Side chain swaps in a minibinder against Immunity protein 26

A tryptophan sits on a helix of Immunity protein 26 from Ruminococcus, its broad ring in the company of lysines and a cysteine. It belongs to a site that also takes in strands and loops, mixing greasy side chains with charged ones.

The target sequence: MRRIVGNVGAFKLPNGEYGFGRIFKYADVAFYRHIGKNEKDLPKTEDYAFIVGVYNSSVSLMKYVEKRPYVTESEVTSPPTYIRDCISGEYSIYYANGDIVPSTYEECKNLEVCAVWELSHVIDRLMGDDKWQKCMAL

The starting minibinder, 66 residues long: MILHEEWVPRGKRALLVVAFKEGDKFIVRVTEFANDGDGNLLPFYPSVRVFDTRKEAEDLFNRVIQ

Structure prediction before any mutation:
């Protein structure tokens, strides 16, 4: 599918079930906690497991299933993510608009890591592979 | 122009450390990756330092790869 804000895409999971993602602003996709038995078994609420940046090539692998309207921009704007500088060990907060603000471990410890994901890694995370869950906490 | 490049293992993580020249500046870029054990790498936001001299960049490069 093409990256159009508010559109929902489906993708097949290894167990034959389906995951869903809603296109957010910029590079972000919100992945639903709901897992469908088929591509028409859509999530009924906006309950997301996680919201991460995703490559355009990964969005292209998703199949369009529905357009979901939104009222405010905040509904389709990802929450802040964290950056840890590998040289200094210092933390920063990355806002969806691209602003980077110096921060602390305490302010960052519950934030998503600033990264861009491939769909295969998203699928691993949805399937409970804990190697990717550790990217959320240092 | 790449001057030095090194992969540095850190357990379940890895660093790619690159020292390179761009224009009249010398740059060190450190990218941390999460590794799934099958060679699939998830890159995090890179750390970058810019220097006026090659020696400064190489000193940092050598410190990071230790």
């Amino acid at each position: 599918m093409r990256r159009i804000v508010g559109n929902v895409g489906a993708f097949k999971l290894p167990n034959g079930e389906y995951g869903f993602g809603r296109i957010f602003k910029y590079a972000d996709v919100a992945f639903y906690r709901h897992i469908g038995k088929n591509e028409k078994d859509l999530p009924k609420t906006e309950d997301y497991a996680f919201i991460v940046g995703v490559y355009n090539s990964s969005v292209s692998l998703m199949k369009y299933v529905e357009k979901r309207p939104y009222v405010t921009e905040s509904e389709v704007t990802s929450p802040p993510t964290y950056i840890r500088d590998c040289i200094s060990g210092e933390y920063s907060i990355y806002y969806a608009n691209g602003d980077i603000v110096p921060s602390t471990y305490e302010e960052c410890k519950n934030l998503e890591v600033c990264a861009v994901w491939e769909l295969s890694h998203v699928i691993d995370r949805l399937m409970g592979d804990d190697k990717w869950q550790k990217c959320m906490a240092l | 122009m790449i001057l030095h490049e090194e992969w540095v293992p850190r357990g379940k993580r890895a660093l790619l450390v690159v020292a390179f020249k761009e224009g009249d500046k010398f740059i060190v870029r450190v990218t941390e990756f999460a590794n799934d054990g099958d060679g699939n790498l998830l890159p995090f936001y890179p750390s970058v330092r810019v220097f006026d001299t090659r020696k400064e960049a190489e000193d940092l490069f050598n410190r990071v790869i230790q």

Every structure and binding outcome described here was predicted by computer rather than measured. A script chose the swaps, each time altering the best binder so far, which I call the incumbent.

At the start, binder A34, D36 and L42 lay against that tryptophan, target W132. Binder Y45 made a backbone hydrogen bond with target C114, while binder V30, S47, R49 and L60 gathered around target I87.

The first design combined E32->Y and D36->A. Binder E32, on strand 3, grazed target R84 and C86, and the loop residue D36 rested on target K131 and W132. With these swaps, the binder was predicted to grip the target far worse. No reliable pose emerged, so there were no contacts to explain the loss or divide the blame.

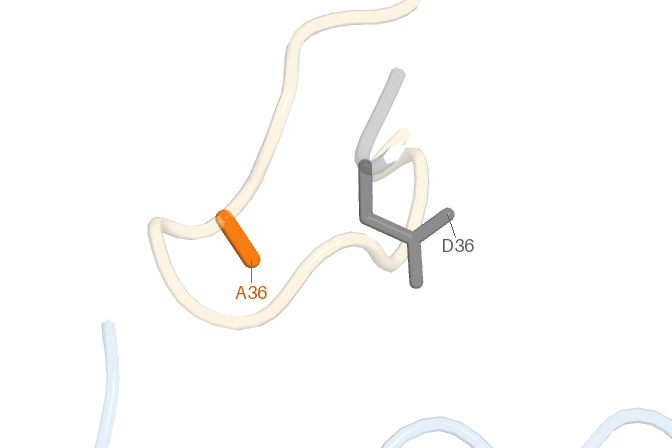
D36->A, with the old binder laid onto the new pose and no target residue near enough to draw; close-ups show old side chains in gray, new ones in orange and target residues in blue. Only one of the repeated predictions is pictured each time, with dashes for its possible hydrogen bonds; the text follows the consensus of the predictions, so the two can differ.

Next came K12->E and L42->Y. Binder K12, in a loop, had no lasting target contact, while L42, on strand 4, leaned on target W117 and W132. With this pair, predicted affinity fell steeply, and the binder could not be placed with confidence. Tyrosine may have been too large or polar beside the tryptophans, though the charge reversal could also have mattered.

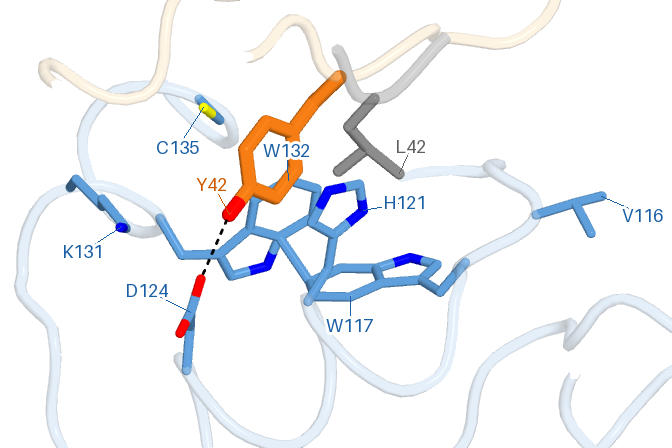
L42->Y among target W117, H121 and W132.

Another design paired A34->W on strand 3 with F44->L on strand 4. The alanine had touched target W132 and C135, the phenylalanine target V113. These swaps improved predicted affinity, and both entered the incumbent. W34 kept alanine's partners and also reached target V113 and M136, while L44 stayed on V113. Binder K12 picked up target K134, and binder L42 target A115. The large ring plausibly filled space that alanine left empty, although this design alone could not separate the swaps.

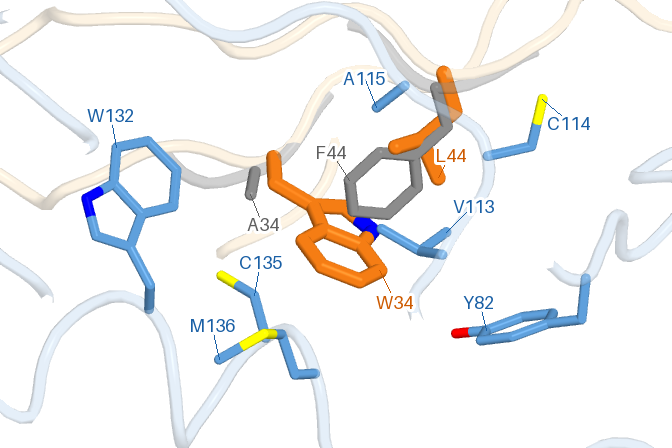
A34->W and F44->L with target V113, W132, C135 and M136.

D36->R reversed a charge in a binder loop. The aspartate lay on target K131 and W132, forming a salt bridge with the lysine but sitting near the like charge of target D124. Modelled binding after the swap remained comparable, and the incumbent stayed. Arginine bridged to target D124 and D129 but now faced the positive K131, so it seems to have traded one mixed electrostatic setting for another.

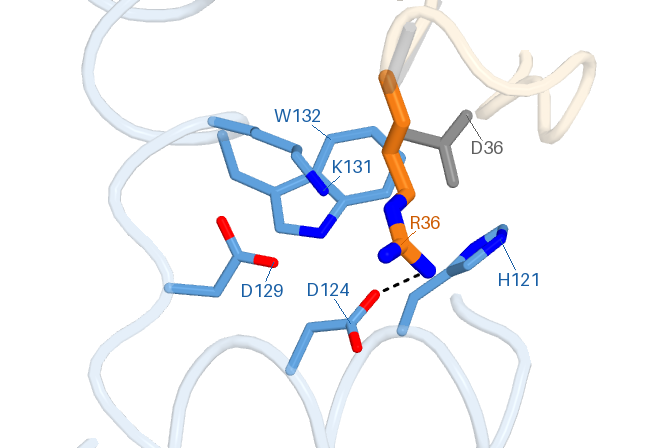
D36->R near target D124, D129, K131 and W132.

Consider E6->K with W34->A. Binder E6, on strand 1, had no regular partner, whereas W34 covered target V113, W132, C135 and M136. The pair worsened predicted binding. K6 found no partner either, and alanine gave up V113 and M136, which suggests that the missing ring was the main cost.

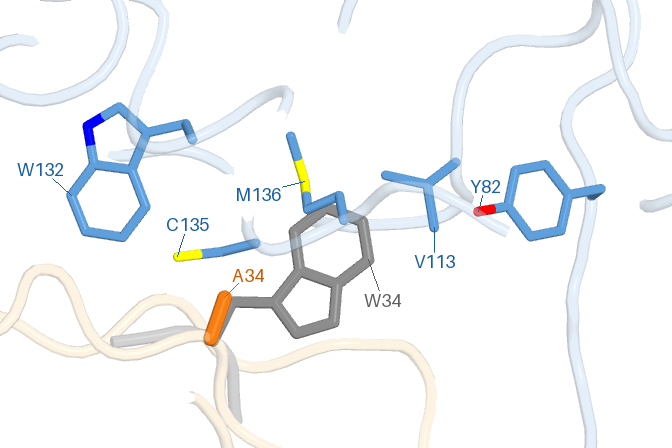
W34->A beside target V113, W132, C135 and M136.

E32->R changed a binder glutamate that, in the incumbent, formed a salt bridge with target R84. With this swap, the binder ranked far below the incumbent in predicted binding. There was no trustworthy pose to inspect, but turning an attraction into a repulsion between arginines is a reasonable explanation. The earlier design with tyrosine here had also removed the acid.

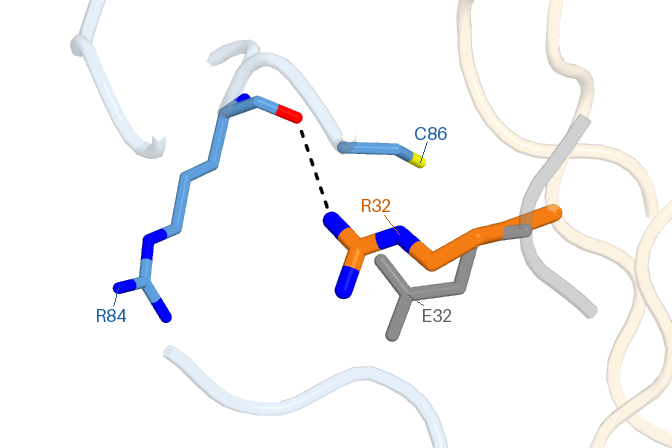
E32->R with target R84 and C86.

On binder strand 5, R49->M replaced an arginine that formed a salt bridge with target D85 and lay against target I87. With methionine, the binder was expected to hold the target far more weakly, and its placement became uncertain. Methionine offers a long greasy chain but no charge, so the lost salt bridge was the likely cause.

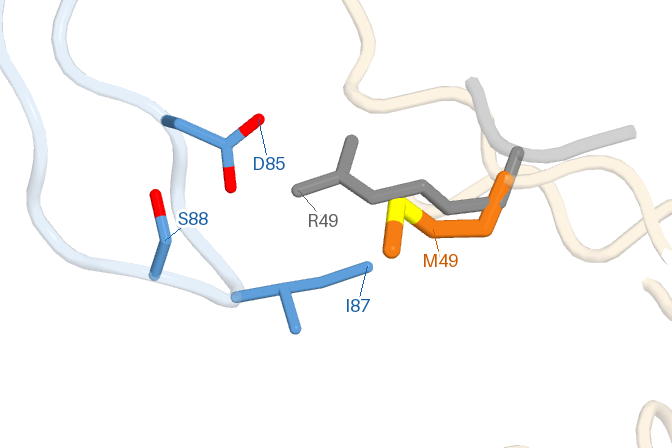
R49->M with target D85, I87 and S88.

R49->H put a polar ring in place of that same arginine, the partner of target D85 and I87. In this case, computed affinity decreased sharply. Histidine still touched I87 and hydrogen bonded to D85; binder V64 gained contact with I87 as binder S47 lost it. Being shorter and mostly neutral, histidine probably could not stand in for a full positive charge.

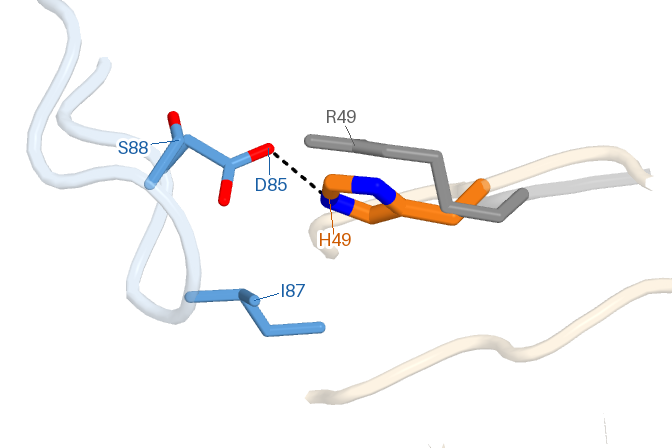
R49->H with target D85, I87 and S88.

W34->I exchanged the binder ring spanning target V113, W132, C135 and M136 for a compact, branched side chain. The swap weakened predicted affinity. Like alanine, isoleucine reached only W132 and C135, and binder K12 slipped off target K134. Being hydrophobic and well suited to a strand was apparently not enough without tryptophan's reach.

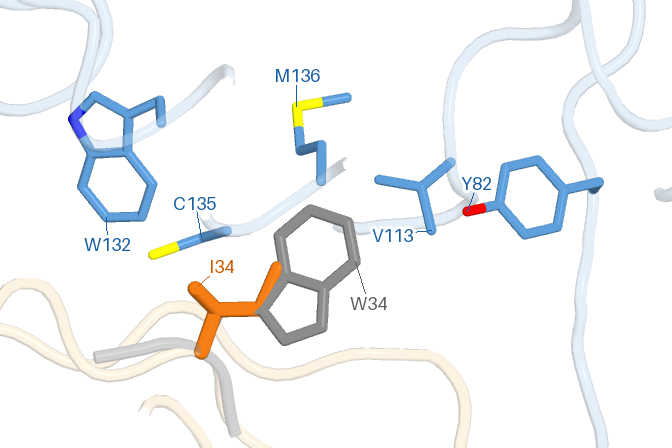
W34->I beside target V113, W132, C135 and M136.

The next design joined K12->D to W34->A. Binder K12 had lain against target K134 despite their shared charge, and W34 had stretched from target W132 and C135 to V113 and M136. Modelled binding deteriorated. D12 only brushed K134, and A34 only brushed W132 and C135. An acid near a lysine might have helped, but no salt bridge appeared to offset the lost packing.

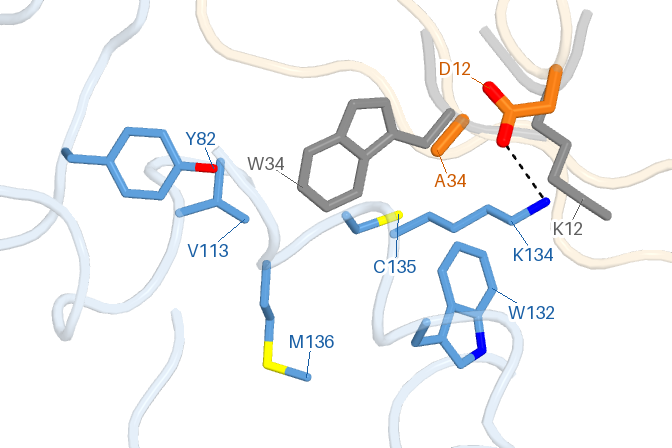
W34->A and K12->D with target V113, W132, K134, C135 and M136.

Take D36->P, at the binder loop aspartate that touched target W132, paired with target K131 and sat near target D124. This swap improved predicted binding and was carried into the incumbent. Proline kept the packing against K131 and W132 without any charge, although binder D38 now came near D124. Its ring restricts the backbone, so it may have steadied the loop while avoiding the repulsions that aspartate and arginine each met.

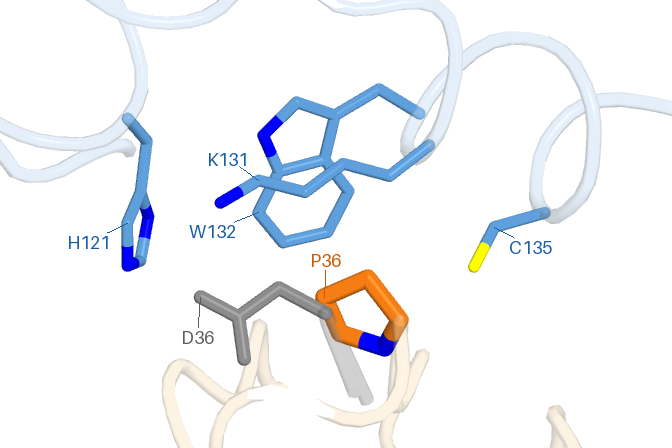
D36->P with target H121, K131, W132 and C135.

W34->Y arrived together with N40->G. Binder W34 still covered target V113, W132, C135 and M136, and the loop residue N40 hydrogen bonded to target H121. With both swaps, the predictions placed the binder below the incumbent. Tyrosine kept W132 and C135 and bonded to the backbone of target K131, but missed V113 and M136; glycine scarcely reached H121. Either loss could account for the result.

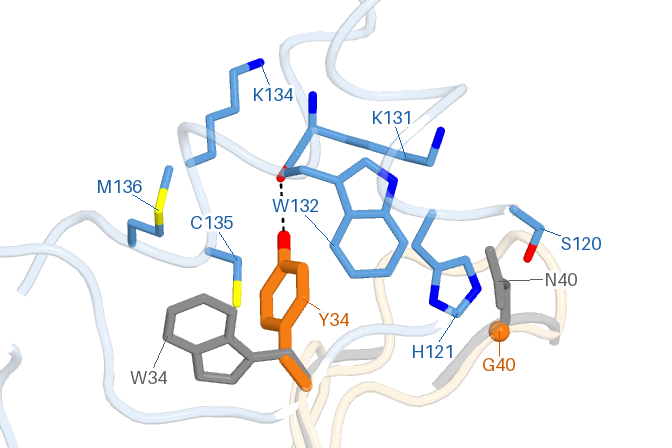
W34->Y and N40->G with target H121, K131, W132, C135 and M136.

Then came D38->Q and L42->H. Binder D38, in a loop, formed a salt bridge with target K131, while L42 nestled among target A115, W117, H121 and W132. With these swaps, the binder's predicted grip was worse. Glutamine held no steady contact, and histidine kept leucine's partners except H121. A polar ring may suit this largely hydrophobic spot poorly, though the salt bridge vanished at the same time.

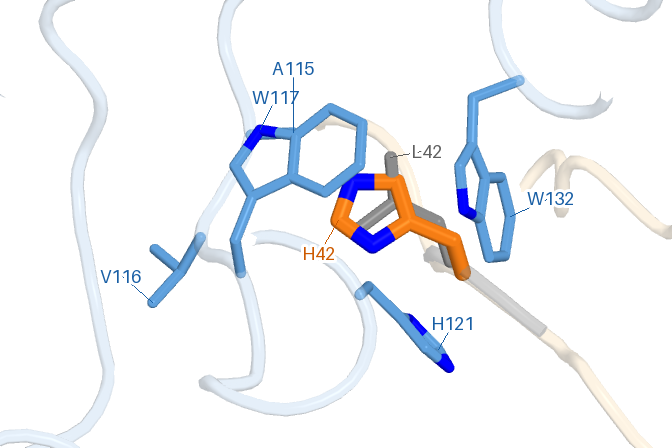
L42->H among target A115, W117, H121 and W132.

R13->E and D38->E changed a binder arginine on strand 2, which hydrogen bonded to the backbone of target C135 and A137, and the aspartate paired with target K131. Predicted affinity stayed about where it was, so neither was kept. Neither glutamate made a lasting contact, but binder K12 gained a hydrogen bond to the backbone of target K134, and binder N40 met target W132. The old interactions were perhaps modest, or the new ones made up for them.

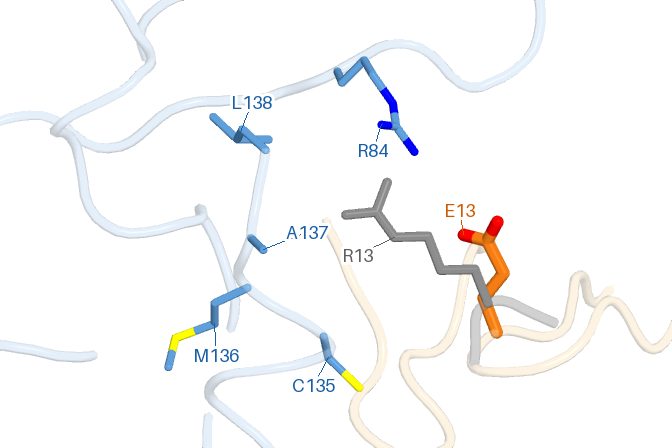
R13->E near target R84, C135, M136 and A137.

L41->M altered a binder loop residue that only skimmed target H121. It left predicted affinity essentially as it was, and the incumbent stood. Methionine made glancing contact with target H121 and W132, which suggests a position too peripheral for this exchange to matter.

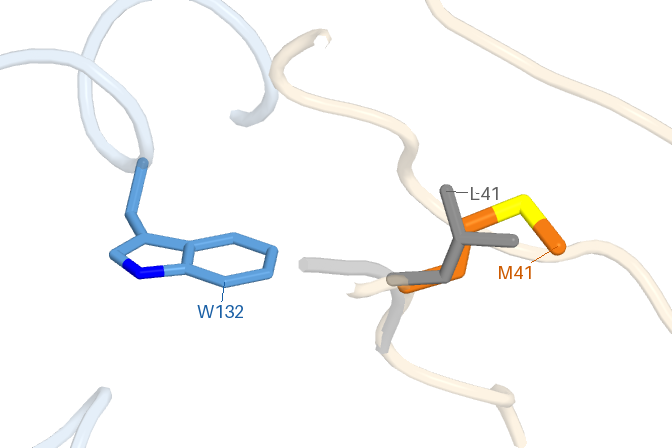
L41->M with target W132.

L42->I and P43->M changed neighbours on binder strand 4. The leucine sat against target A115, W117, H121 and W132, while the proline hardly reached target Y55 and A115. Computed binding improved, and this design became the incumbent. I42 retained W117 and H121, while M43 settled against target Y55 and V116 and formed a backbone hydrogen bond with V116. Proline lacks the amide hydrogen used in strand pairing, so replacing it may have allowed that bond, but neither swap was tried alone.

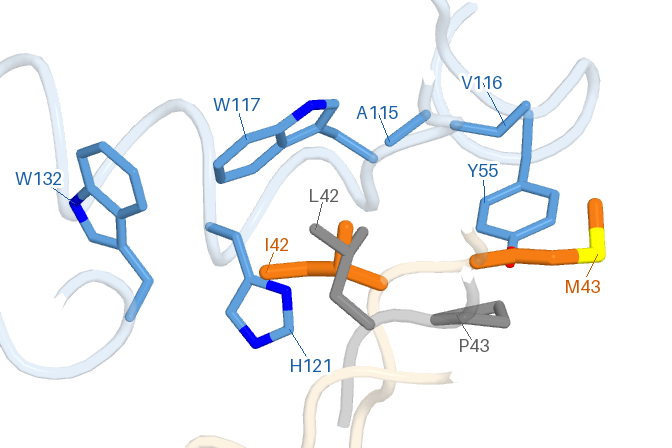
L42->I and P43->M with target Y55, V116, W117 and H121.

Now consider D38->K. In the new incumbent, binder D38 hydrogen bonded to target H121, touched target K131 and lay near target D124. Reversing its charge left predicted binding much the same, and the swap was not kept. Lysine merely grazed target E118, S120 and H121, while binder N40 traded a hydrogen bond to S120 for one to H121. Lost contacts and relieved repulsion may have cancelled.

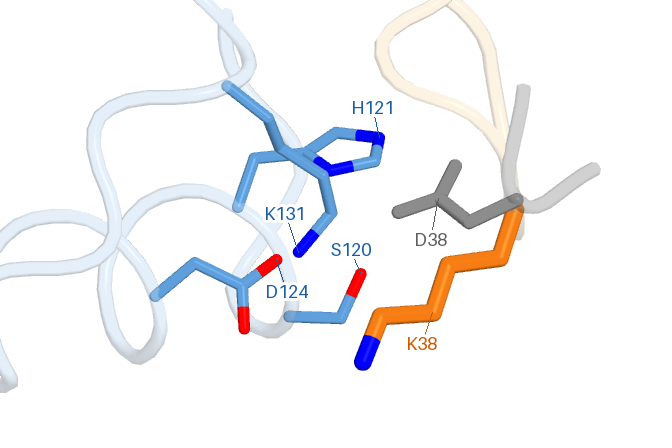
D38->K near target S120, H121, D124 and K131.

R13->K replaced the binder arginine that now bonded to the backbone of target C135 and M136, rested on target A137 and lay near target R84. With lysine, the binder was predicted to rank alongside the incumbent, which stayed. K13 touched target L138 and bonded to its backbone instead, so this stretch of target seems to accept more than one arrangement.

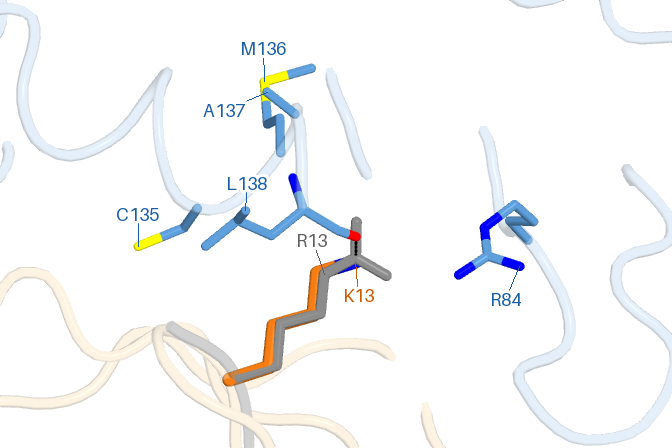
R13->K with target C135, M136, A137 and L138.

P36->D and D38->N both fell in one binder loop. The proline touched target H121, K131, W132 and C135, and the aspartate contacted H121 and K131. With these swaps, the modelled binder gripped the target far worse. D36 hydrogen bonded to H121 and kept W132 but lost K131 and C135, while N38 had no stable partner. Since position 38 had tolerated other changes, losing proline is the likelier cause, though asparagine may have contributed.

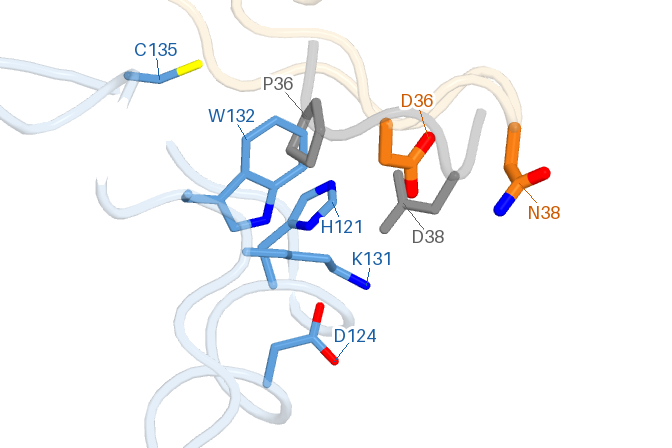
P36->D and D38->N with target H121, D124, K131, W132 and C135.

The best design overall carried A34->W, D36->P, L42->I, P43->M and F44->L. It ranked far above the start in predicted binding, with a confidently modelled interface.

Its sequence: MILHEEWVPRGKRALLVVAFKEGDKFIVRVTEFWNPGDGNLIMLYPSVRVFDTRKEAEDLFNRVIQ

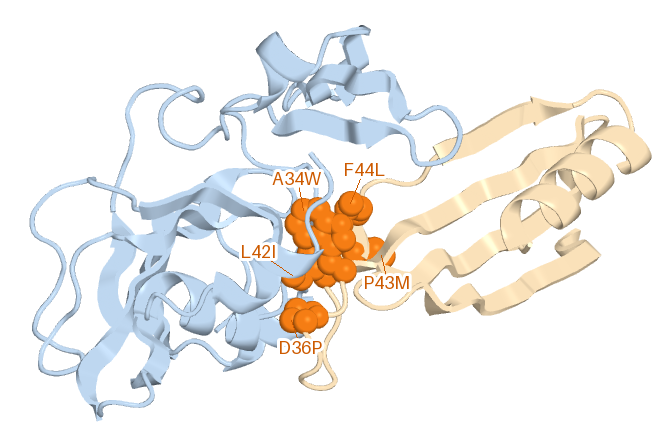
The whole final complex, with the target in pale blue, the binder in pale orange and side chains that differ from the start as orange spheres.

Around target W132, the predictions favor a large hydrophobic ring and a firm loop. Tryptophan at binder position 34 reached target V113 and M136, which alanine, isoleucine and tyrosine all missed, and proline at binder 36 fared better than either aspartate or arginine. Along the target stretch from V113 to W117, they favor aliphatic side chains at binder 42 to 44, with the backbones of binder M43 and Y45 bonded to target V116 and C114. That evidence came from paired swaps, as did the warning against tyrosine or histidine at 42.

The predictions also favor keeping an arginine at binder 49 for target D85 and a glutamate at binder 32 near target R84, since every design that replaced either fell far behind. Binder V30, S47 and L60 surrounded target I87, though they, like binder Y45, were never varied. Binder positions 13, 38 and 41 looked more forgiving. The clearest things to avoid are a smaller side chain at 34, a positive charge at 32 and the loss of the positive charge at 49.